Student: What is the target, and where is the binder meant to sit?

Tutor: The target is the phosphatase NudJ from Gammaproteobacteria. The binder, a nanobody, is modelled against a helix and its neighbouring strands and loops. All structures and binding outcomes here are computed, and none is measured.

Student: The target sequence is: MCWTPHATVATIVERDGRFLMVEENSDGKRVFNQPAGHVEEDETIVAAAVRETLEETGWQVRPESLVGLYTYKAPSNGVTYYRFCFVATLLARGQDYRLDDDIIATHWFSRDELHERHDQLRSPLVLQCIDDYLAGRRYPLEFVTEHSALRSDPTSP

The starting nanobody is: QVQLVESGGGLVQTGGSLRLSCAASGRTLRNYVIGWFRQAPGKEREFVSSIYVKRDVTFYANSVKGRFTISRDNAKNTVYLQMNSLKAEDTAVYYCAAMGISGGSVSYALNYKYWGQGTQVTVSS

A model of the two together, with the target as the first chain:
């Protein structure tokens, strides 16, 4: 039996002092998280961030930088997550869209509003990523270097 | 790679309707953004509409909102542009194009890597 971590992405999008958040069903509870999800097979990590944000919120975004790579072992399922958290800017809002089955709604919350809801956050990483962002922590996107063998089509994410 | 073929263009009266098709071969469109662009004589290619096929996320230029509807048929690997309430200003060659989801703004033609040959739409009074 081989232990494996789960590679995930998340995006921080700030507008007017508020952060784009998703409300989702997770293990029978309604929780809040950044737009986030698993990197898929043959997908670059940056492309996963764009895809998950579009699929969960209807927003197309452009990743600008990395806030960090975070690890977290979730008590609920024992899974170790490697979370690549990006800063992104808004490009376009889809006008008709179907959200993922688990997504209840999107919200724009301030840091204080998220703090007030700390027991409803998907994990401690939700606020940690925002606080690191607010402290100015930024790495260039090139920190995540995708080897050419992963990209088989120039138009693929 | 992806090969795109437009069809359904033609001559139509002001206020009329026309449905364009963009059929794809080579790869399924599921993971692509498929866009429609148009170009009138002497003008630059302009964004009309696009769809992220996997989730039916649609985008429209302001000039066509409420009149045009983009949709898809996965079984036929085809994207459609339903054009209603046509105006003389809609006269152009219409192109379909494809880009990857992280290729940048869906409204910017240079982000699209694959293009069809175009189909003429002419709206007369």

Numbering runs sequentially along each chain, without an antibody scheme, and each mutant is made from the best design so far, the template. What do the binder edits Lys54Arg in CDR2 and Ser105Tyr in CDR3 do?

Tutor: They are predicted to boost binding, and this mutant becomes the template. Arg54 keeps the lysine's salt bridges to target Glu40 and Glu55, still near the like charge of target Arg51. Ser105 only grazes target Gln60 and Leu91, whereas the tyrosine rests against that leucine. The added hydrophobic contact may help, but neither edit is tested alone.

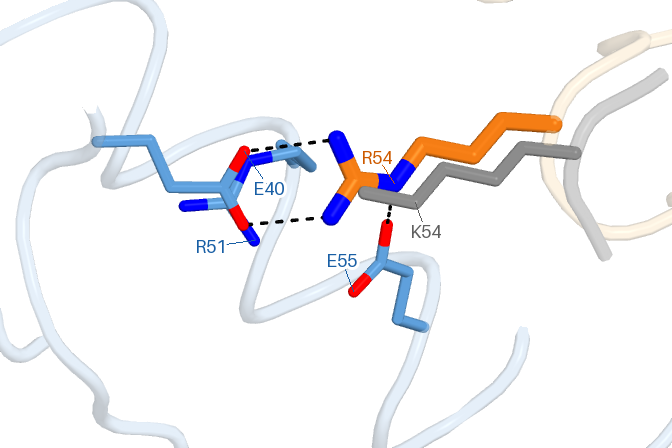
Lys54Arg is shown near target Glu40, Arg51 and Glu55, with the old side chain gray, the new one orange and target residues blue. The close-ups each come from a single predicted structure, whose polar contacts are dashed; the description keeps to bonds found in a majority of the models.

Student: What about Asp56Gly in CDR2 with Tyr105Asn?

Tutor: Predicted affinity is about the same, so the template stays. Gly56 gives up the aspartate's salt bridge to target Arg98. Asn105 trades ring packing for a hydrogen bond to the backbone of target Leu91, and the backbone of binder Val106 gains one to target Gln60.

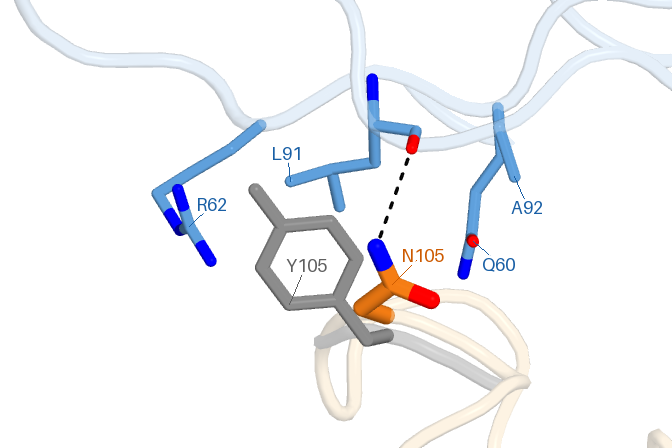
Tyr105Asn is shown with target Gln60, Arg62, Leu91 and Ala92.

Student: And Tyr52Thr and Thr58Leu in CDR2, with Gly104Asp in CDR3?

Tutor: That mutant underperforms badly in silico. In the template, Tyr52 lies against target Leu54 and Glu55, Thr58 hydrogen-bonds with target Gln95 and Asp96, and the Gly104 backbone bonds to target Gln60. The mutant cannot be placed reliably, so which of these contacts suffers is unknown.

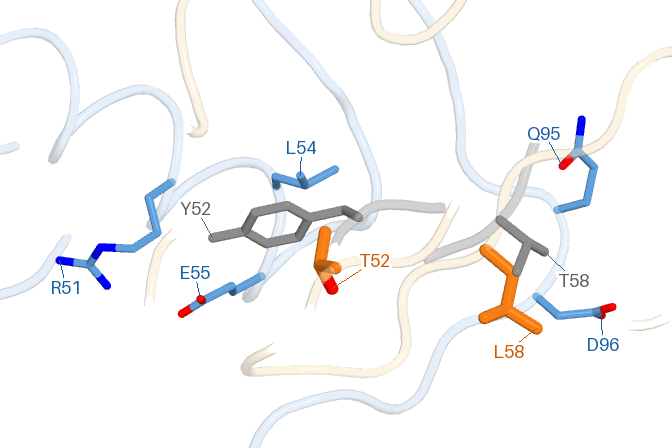
Thr58Leu and Tyr52Thr appear with target Leu54, Glu55, Gln95 and Asp96.

Student: What does Asp56Gly do alone?

Tutor: It is predicted to stabilize the complex and is carried forward. The contacts don't explain why. The salt bridge to target Arg98 goes, as do backbone hydrogen bonds from binder Thr58 and Tyr60 to target Asp96 and Gln95, while binder Val57 gains contact with target Gly94. Perhaps glycine lets the loop relax. The result also suggests that Tyr105Asn cancels this benefit when the two are paired.

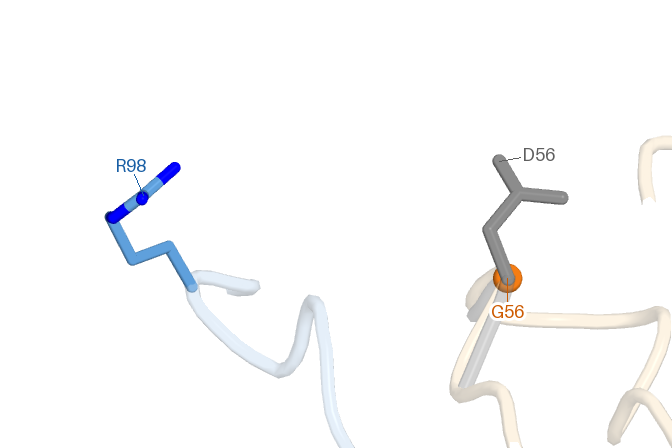
Asp56Gly is shown beside target Arg98.

Student: How do Ile101Val, Ser102Ala and Val106Asn, all in CDR3, fare?

Tutor: Predicted affinity is lower. Ile101 spans Val50, Arg51 and Leu54 on the target helix, and its backbone bonds to target Gln60. The shorter valine keeps only the arginine contact. Ala102 adds target Ala47 to the serine's contact with target Val50, and position 106 stays marginal. Binder Arg27 also loses its salt bridge to target Asp153. Reduced coverage of the helix is a plausible cause.

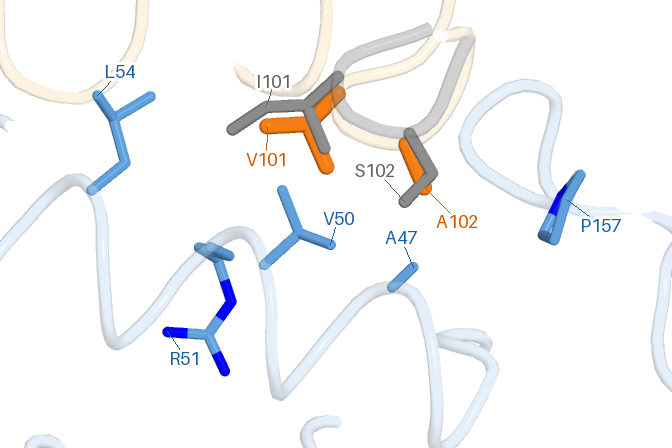
Ile101Val and Ser102Ala are drawn with target Ala47, Val50, Arg51 and Leu54.

Student: What about Tyr32Lys in CDR1, with Val57Leu and Gly104Val?

Tutor: They are predicted to diminish binding sharply, and no dependable pose emerges. In the template, Tyr32 rests on target Pro154 and Thr155, and Val57 nestles among target Leu54, Gly94 and Tyr97. Leucine might crowd that spot, or valine might distort the Gly104 backbone where it meets target Gln60.

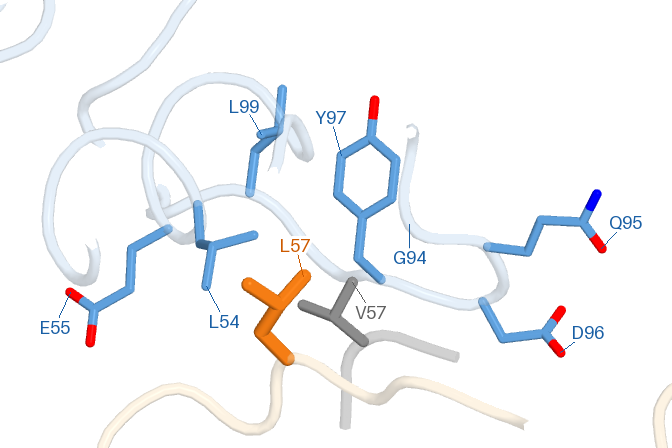
Val57Leu is shown among target residues including Leu54, Gly94 and Tyr97.

Student: And Tyr52His with Tyr105Lys?

Tutor: Predicted affinity is far lower, with the binder's placement uncertain. The template's Tyr52 covers target Leu54 and hydrogen-bonds to target Glu55, while its Tyr105 covers target Leu91. A smaller, more polar histidine and a charged lysine probably make poorer partners for those leucines.

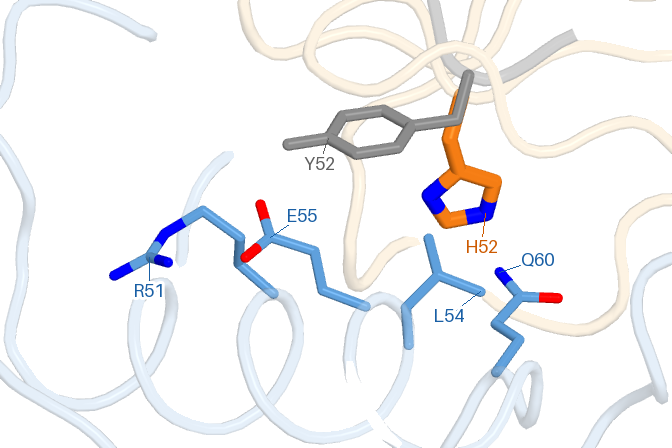
Tyr52His appears with target Arg51, Leu54, Glu55 and Gln60.

Student: What happens with Lys113Glu, near the end of CDR3?

Tutor: It underperforms in silico, so the template stands. Neither side chain holds a lasting contact with the target. The backbone bond from binder Ile101 to target Gln60 disappears, so the charge reversal may act indirectly through the loop.

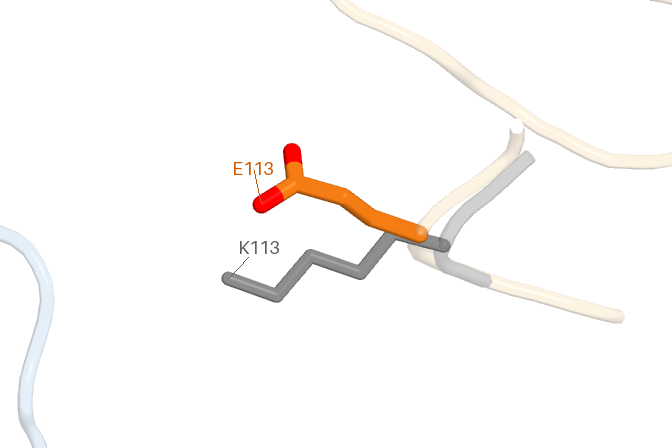
Lys113Glu is shown with no target residue close enough to draw.

Student: How about Arg54Lys, Ser102Asp and Tyr114Asn?

Tutor: Together they are predicted to destabilize the complex severely. Lys54 keeps the salt bridge to target Glu40 but loses the one to target Glu55. Asp102 puts a charge against nonpolar target Ala47 and Val50, which is probably costly, while position 114 remains at the fringe. Binder Arg27 also loses its salt bridge to target Asp153, and binder Ile101 its bond to target Gln60.

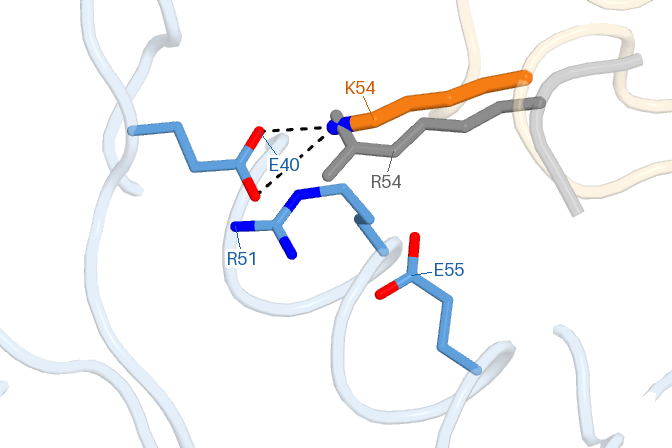
Arg54Lys is drawn with target Glu40, Arg51 and Glu55.

Student: What of Arg30Lys and Tyr32Leu in CDR1, with Leu110Glu in CDR3?

Tutor: This mutant outperforms the template in silico and replaces it. Arg30 has no stable partner, but Lys30 forms a salt bridge with target Glu40 and lies against target Glu43. Binder Asn31 now hydrogen-bonds to that Glu43 and touches target Arg51, and binder Ile101 gains packing with target Gln60. Leu32 lets go of target Pro154 and Thr155, binder Arg27 loses its salt bridge, and position 110 stays out of contact. CDR1 seems better employed at the acidic loop than at the target's tail, though no single edit can take the credit.

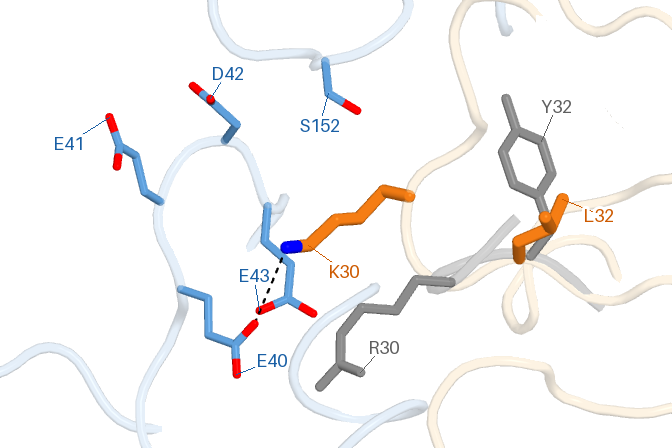
Arg30Lys and Tyr32Leu are shown near target Glu40, Glu43 and Ser152, with the old binder laid onto the new pose.

Student: And Tyr52Lys, Thr58Asn and Tyr114Ile?

Tutor: They are predicted to diminish binding greatly, leaving no trustworthy pose. Lys52 removes the ring that lies on target Leu54 and Glu55, and Asn58 may disturb the threonine's hydrogen bonds with target Gln95 and Asp96. Binder Tyr114 only skims target Thr155, so its replacement seems a less likely cause.

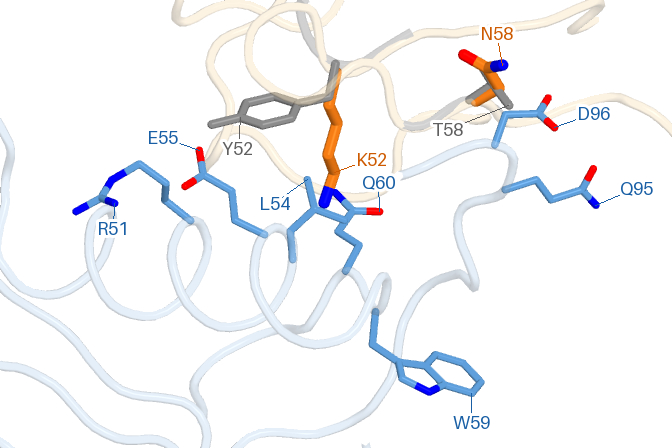
Tyr52Lys and Thr58Asn are shown near target Leu54, Glu55, Gln95 and Asp96, with the mutant laid onto the template's pose.

Student: What do Gly103Ala, Val106Asn and Lys113Glu do together in CDR3?

Tutor: Predicted affinity is higher, and all three enter the template. Val106 hardly reaches target Gln60, whereas the asparagine's amide can hydrogen-bond to it, and here does. Position 103 has no lasting contact either way, and Glu113 drops the lysine's contact with target Thr155. The new bond may explain the gain, but Asn106 and Glu113 each appear in an earlier mutant that underperforms, so context seems to matter.

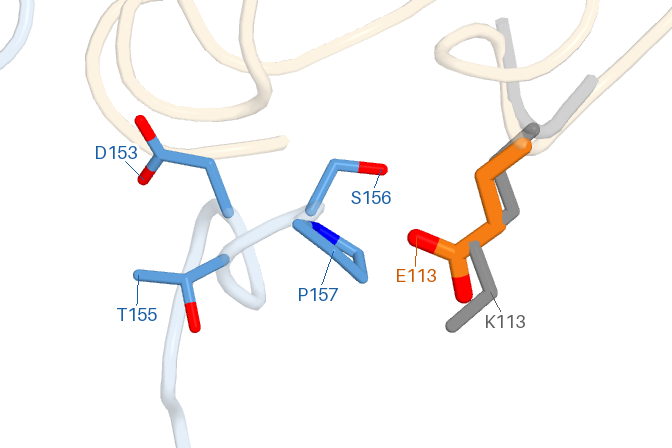
Lys113Glu appears with target Asp153, Thr155, Ser156 and Pro157.

Student: How do Arg54Tyr, Thr58Leu and Ser102Trp compare?

Tutor: The mutant underperforms by a wide margin in silico. Neutral Tyr54 forfeits the salt bridges to target Glu40 and Glu55. Leu58 keeps the backbone pairing with target Gln95 but has no hydroxyl for the threonine's other hydrogen bonds. Trp102 reaches target Ala47, Asp153, Ser156 and Pro157, while binder Lys30 and Asn31 lose packing. The tryptophan's broader contact apparently does not make up for these losses.

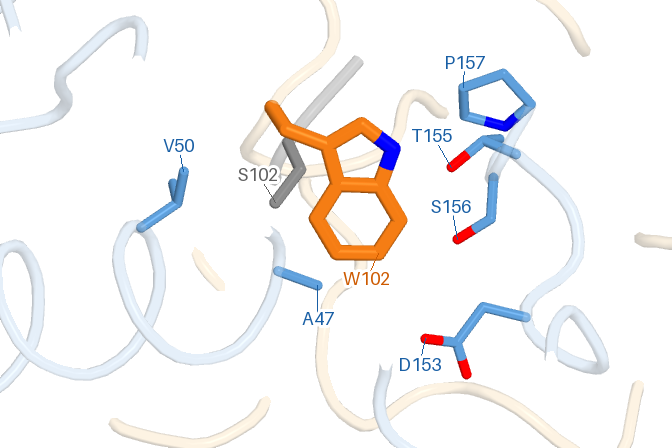
Ser102Trp is drawn with target Ala47, Val50, Asp153, Ser156 and Pro157.

Student: What about Phe59Leu in CDR2, with Gly104Ser and Tyr105Lys?

Tutor: These are predicted to destabilize the complex strongly, and its geometry becomes uncertain. The template's Phe59 lies across target Ala92, Arg93 and Gly94, and its Tyr105 on adjacent target Leu91. Losing both rings could uncover that strand, and serine may disfavor the backbone shape that brings binder Gly104 to target Gln60.

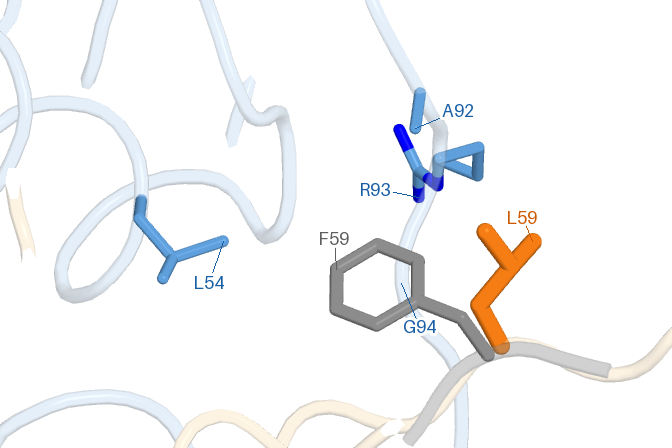
Phe59Leu is shown near target Leu54, Ala92, Arg93 and Gly94, with the mutant laid onto the template's pose.

Student: And Ser102Tyr by itself?

Tutor: Predicted affinity is much lower. The serine only brushes target Ala47, Val50 and Asp153, while the tyrosine presses on target Val50 and Pro157. Binder Ile101 swaps packing with target Gln60 for target Arg51, and binder Lys30 comes off target Glu43. A bulky ring here seems to displace other parts of the interface.

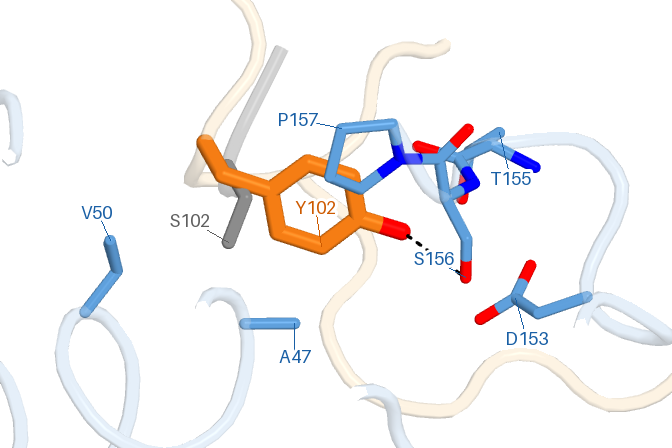
Ser102Tyr appears with target Ala47, Val50, Asp153 and Pro157.

Student: What does Val53Trp in CDR2 do with Ile101Val?

Tutor: The pair is predicted to diminish binding steeply. Neither residue at binder position 53 steadily meets the target. Val101 again touches only target Arg51, giving up target Val50, Leu54 and Gln60, and binder Lys30 and Asn31 lose their hold on target Glu43. That points to the shortened side chain, though the tryptophan could also reshape the loops.

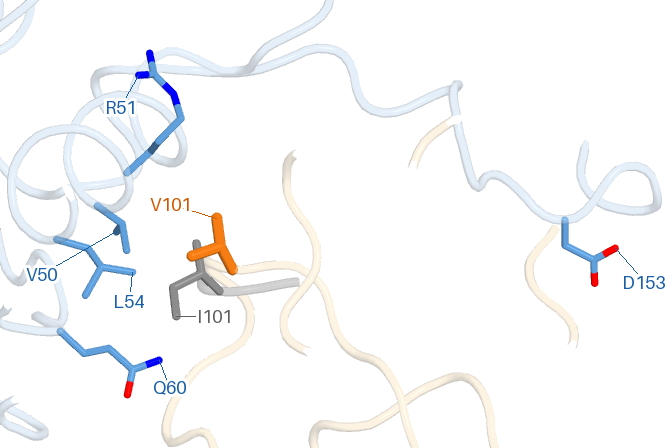
Ile101Val is drawn with target Val50, Arg51, Leu54 and Gln60.

Student: And Ser102Ala alone?

Tutor: It performs about equally in silico, so the template keeps serine. Alanine settles against target Ala47 and Val50, suggesting that a small, uncharged side chain matters more than the hydroxyl. It also hints that Ala102 is not the trouble in the earlier mutant containing Val101, although the templates differ.

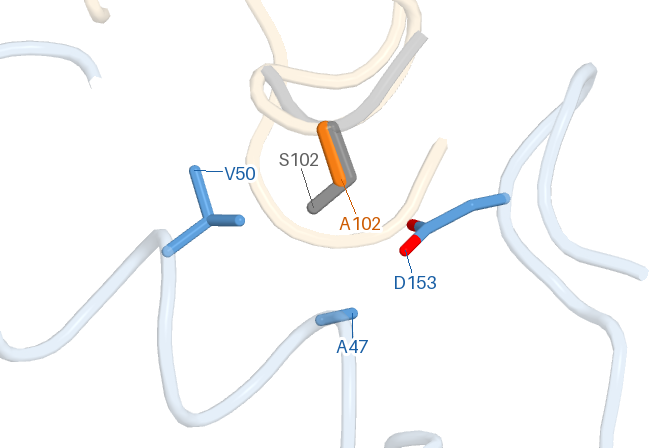
Ser102Ala is shown with target Ala47, Val50 and Asp153.

Student: Which design comes out best overall?

Tutor: The current template, carrying Arg30Lys, Tyr32Leu, Lys54Arg, Asp56Gly, Gly103Ala, Ser105Tyr, Val106Asn, Leu110Glu and Lys113Glu. It far outperforms the starting nanobody in silico, and its interface is modelled with confidence. Its sequence is: QVQLVESGGGLVQTGGSLRLSCAASGRTLKNLVIGWFRQAPGKEREFVSSIYVRRGVTFYANSVKGRFTISRDNAKNTVYLQMNSLKAEDTAVYYCAAMGISAGYNSYAENYEYWGQGTQVTVSS

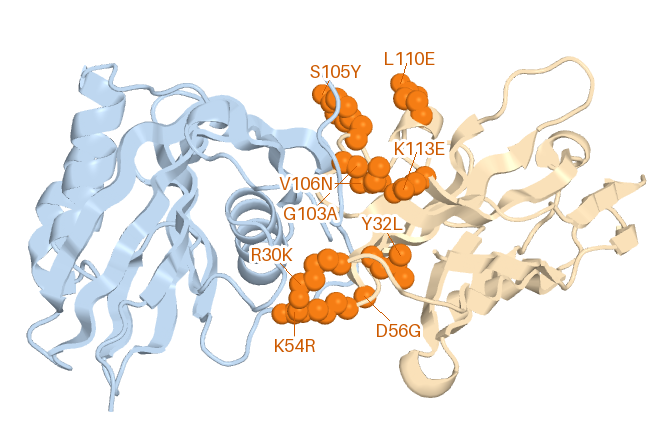
The whole final complex is shown with the target pale blue, the binder pale orange and the side chains that differ from the start as orange spheres.

Student: So what does this target want from a binder?

Tutor: The predictions favor hydrophobic cover for target Val50 and Leu54, supplied by binder Ile101, Tyr52 and Val57, and aromatic rings at binder 59 and 105 along target Leu91 to Gly94. They favor positive charges at binder 30, 54 and 55, facing target Glu40, Glu55 and Asp100. Hydrogen bonds complete the fit: binder Asn31 to target Glu43, binder Thr58 to target Gln95 and Asp96, and binder Asn106 and the backbones of Ile101 and Gly104 to target Gln60. Glycine is favored over aspartate at binder 56, and serine or alanine suits binder 102.

The clearest thing to avoid is bulk at binder 102. The predictions also lean against shortening Ile101, removing the charge of Arg54, or replacing Tyr52, Thr58, Gly104 or Tyr105 in the binder, though those warnings rest on mutants with several edits at once.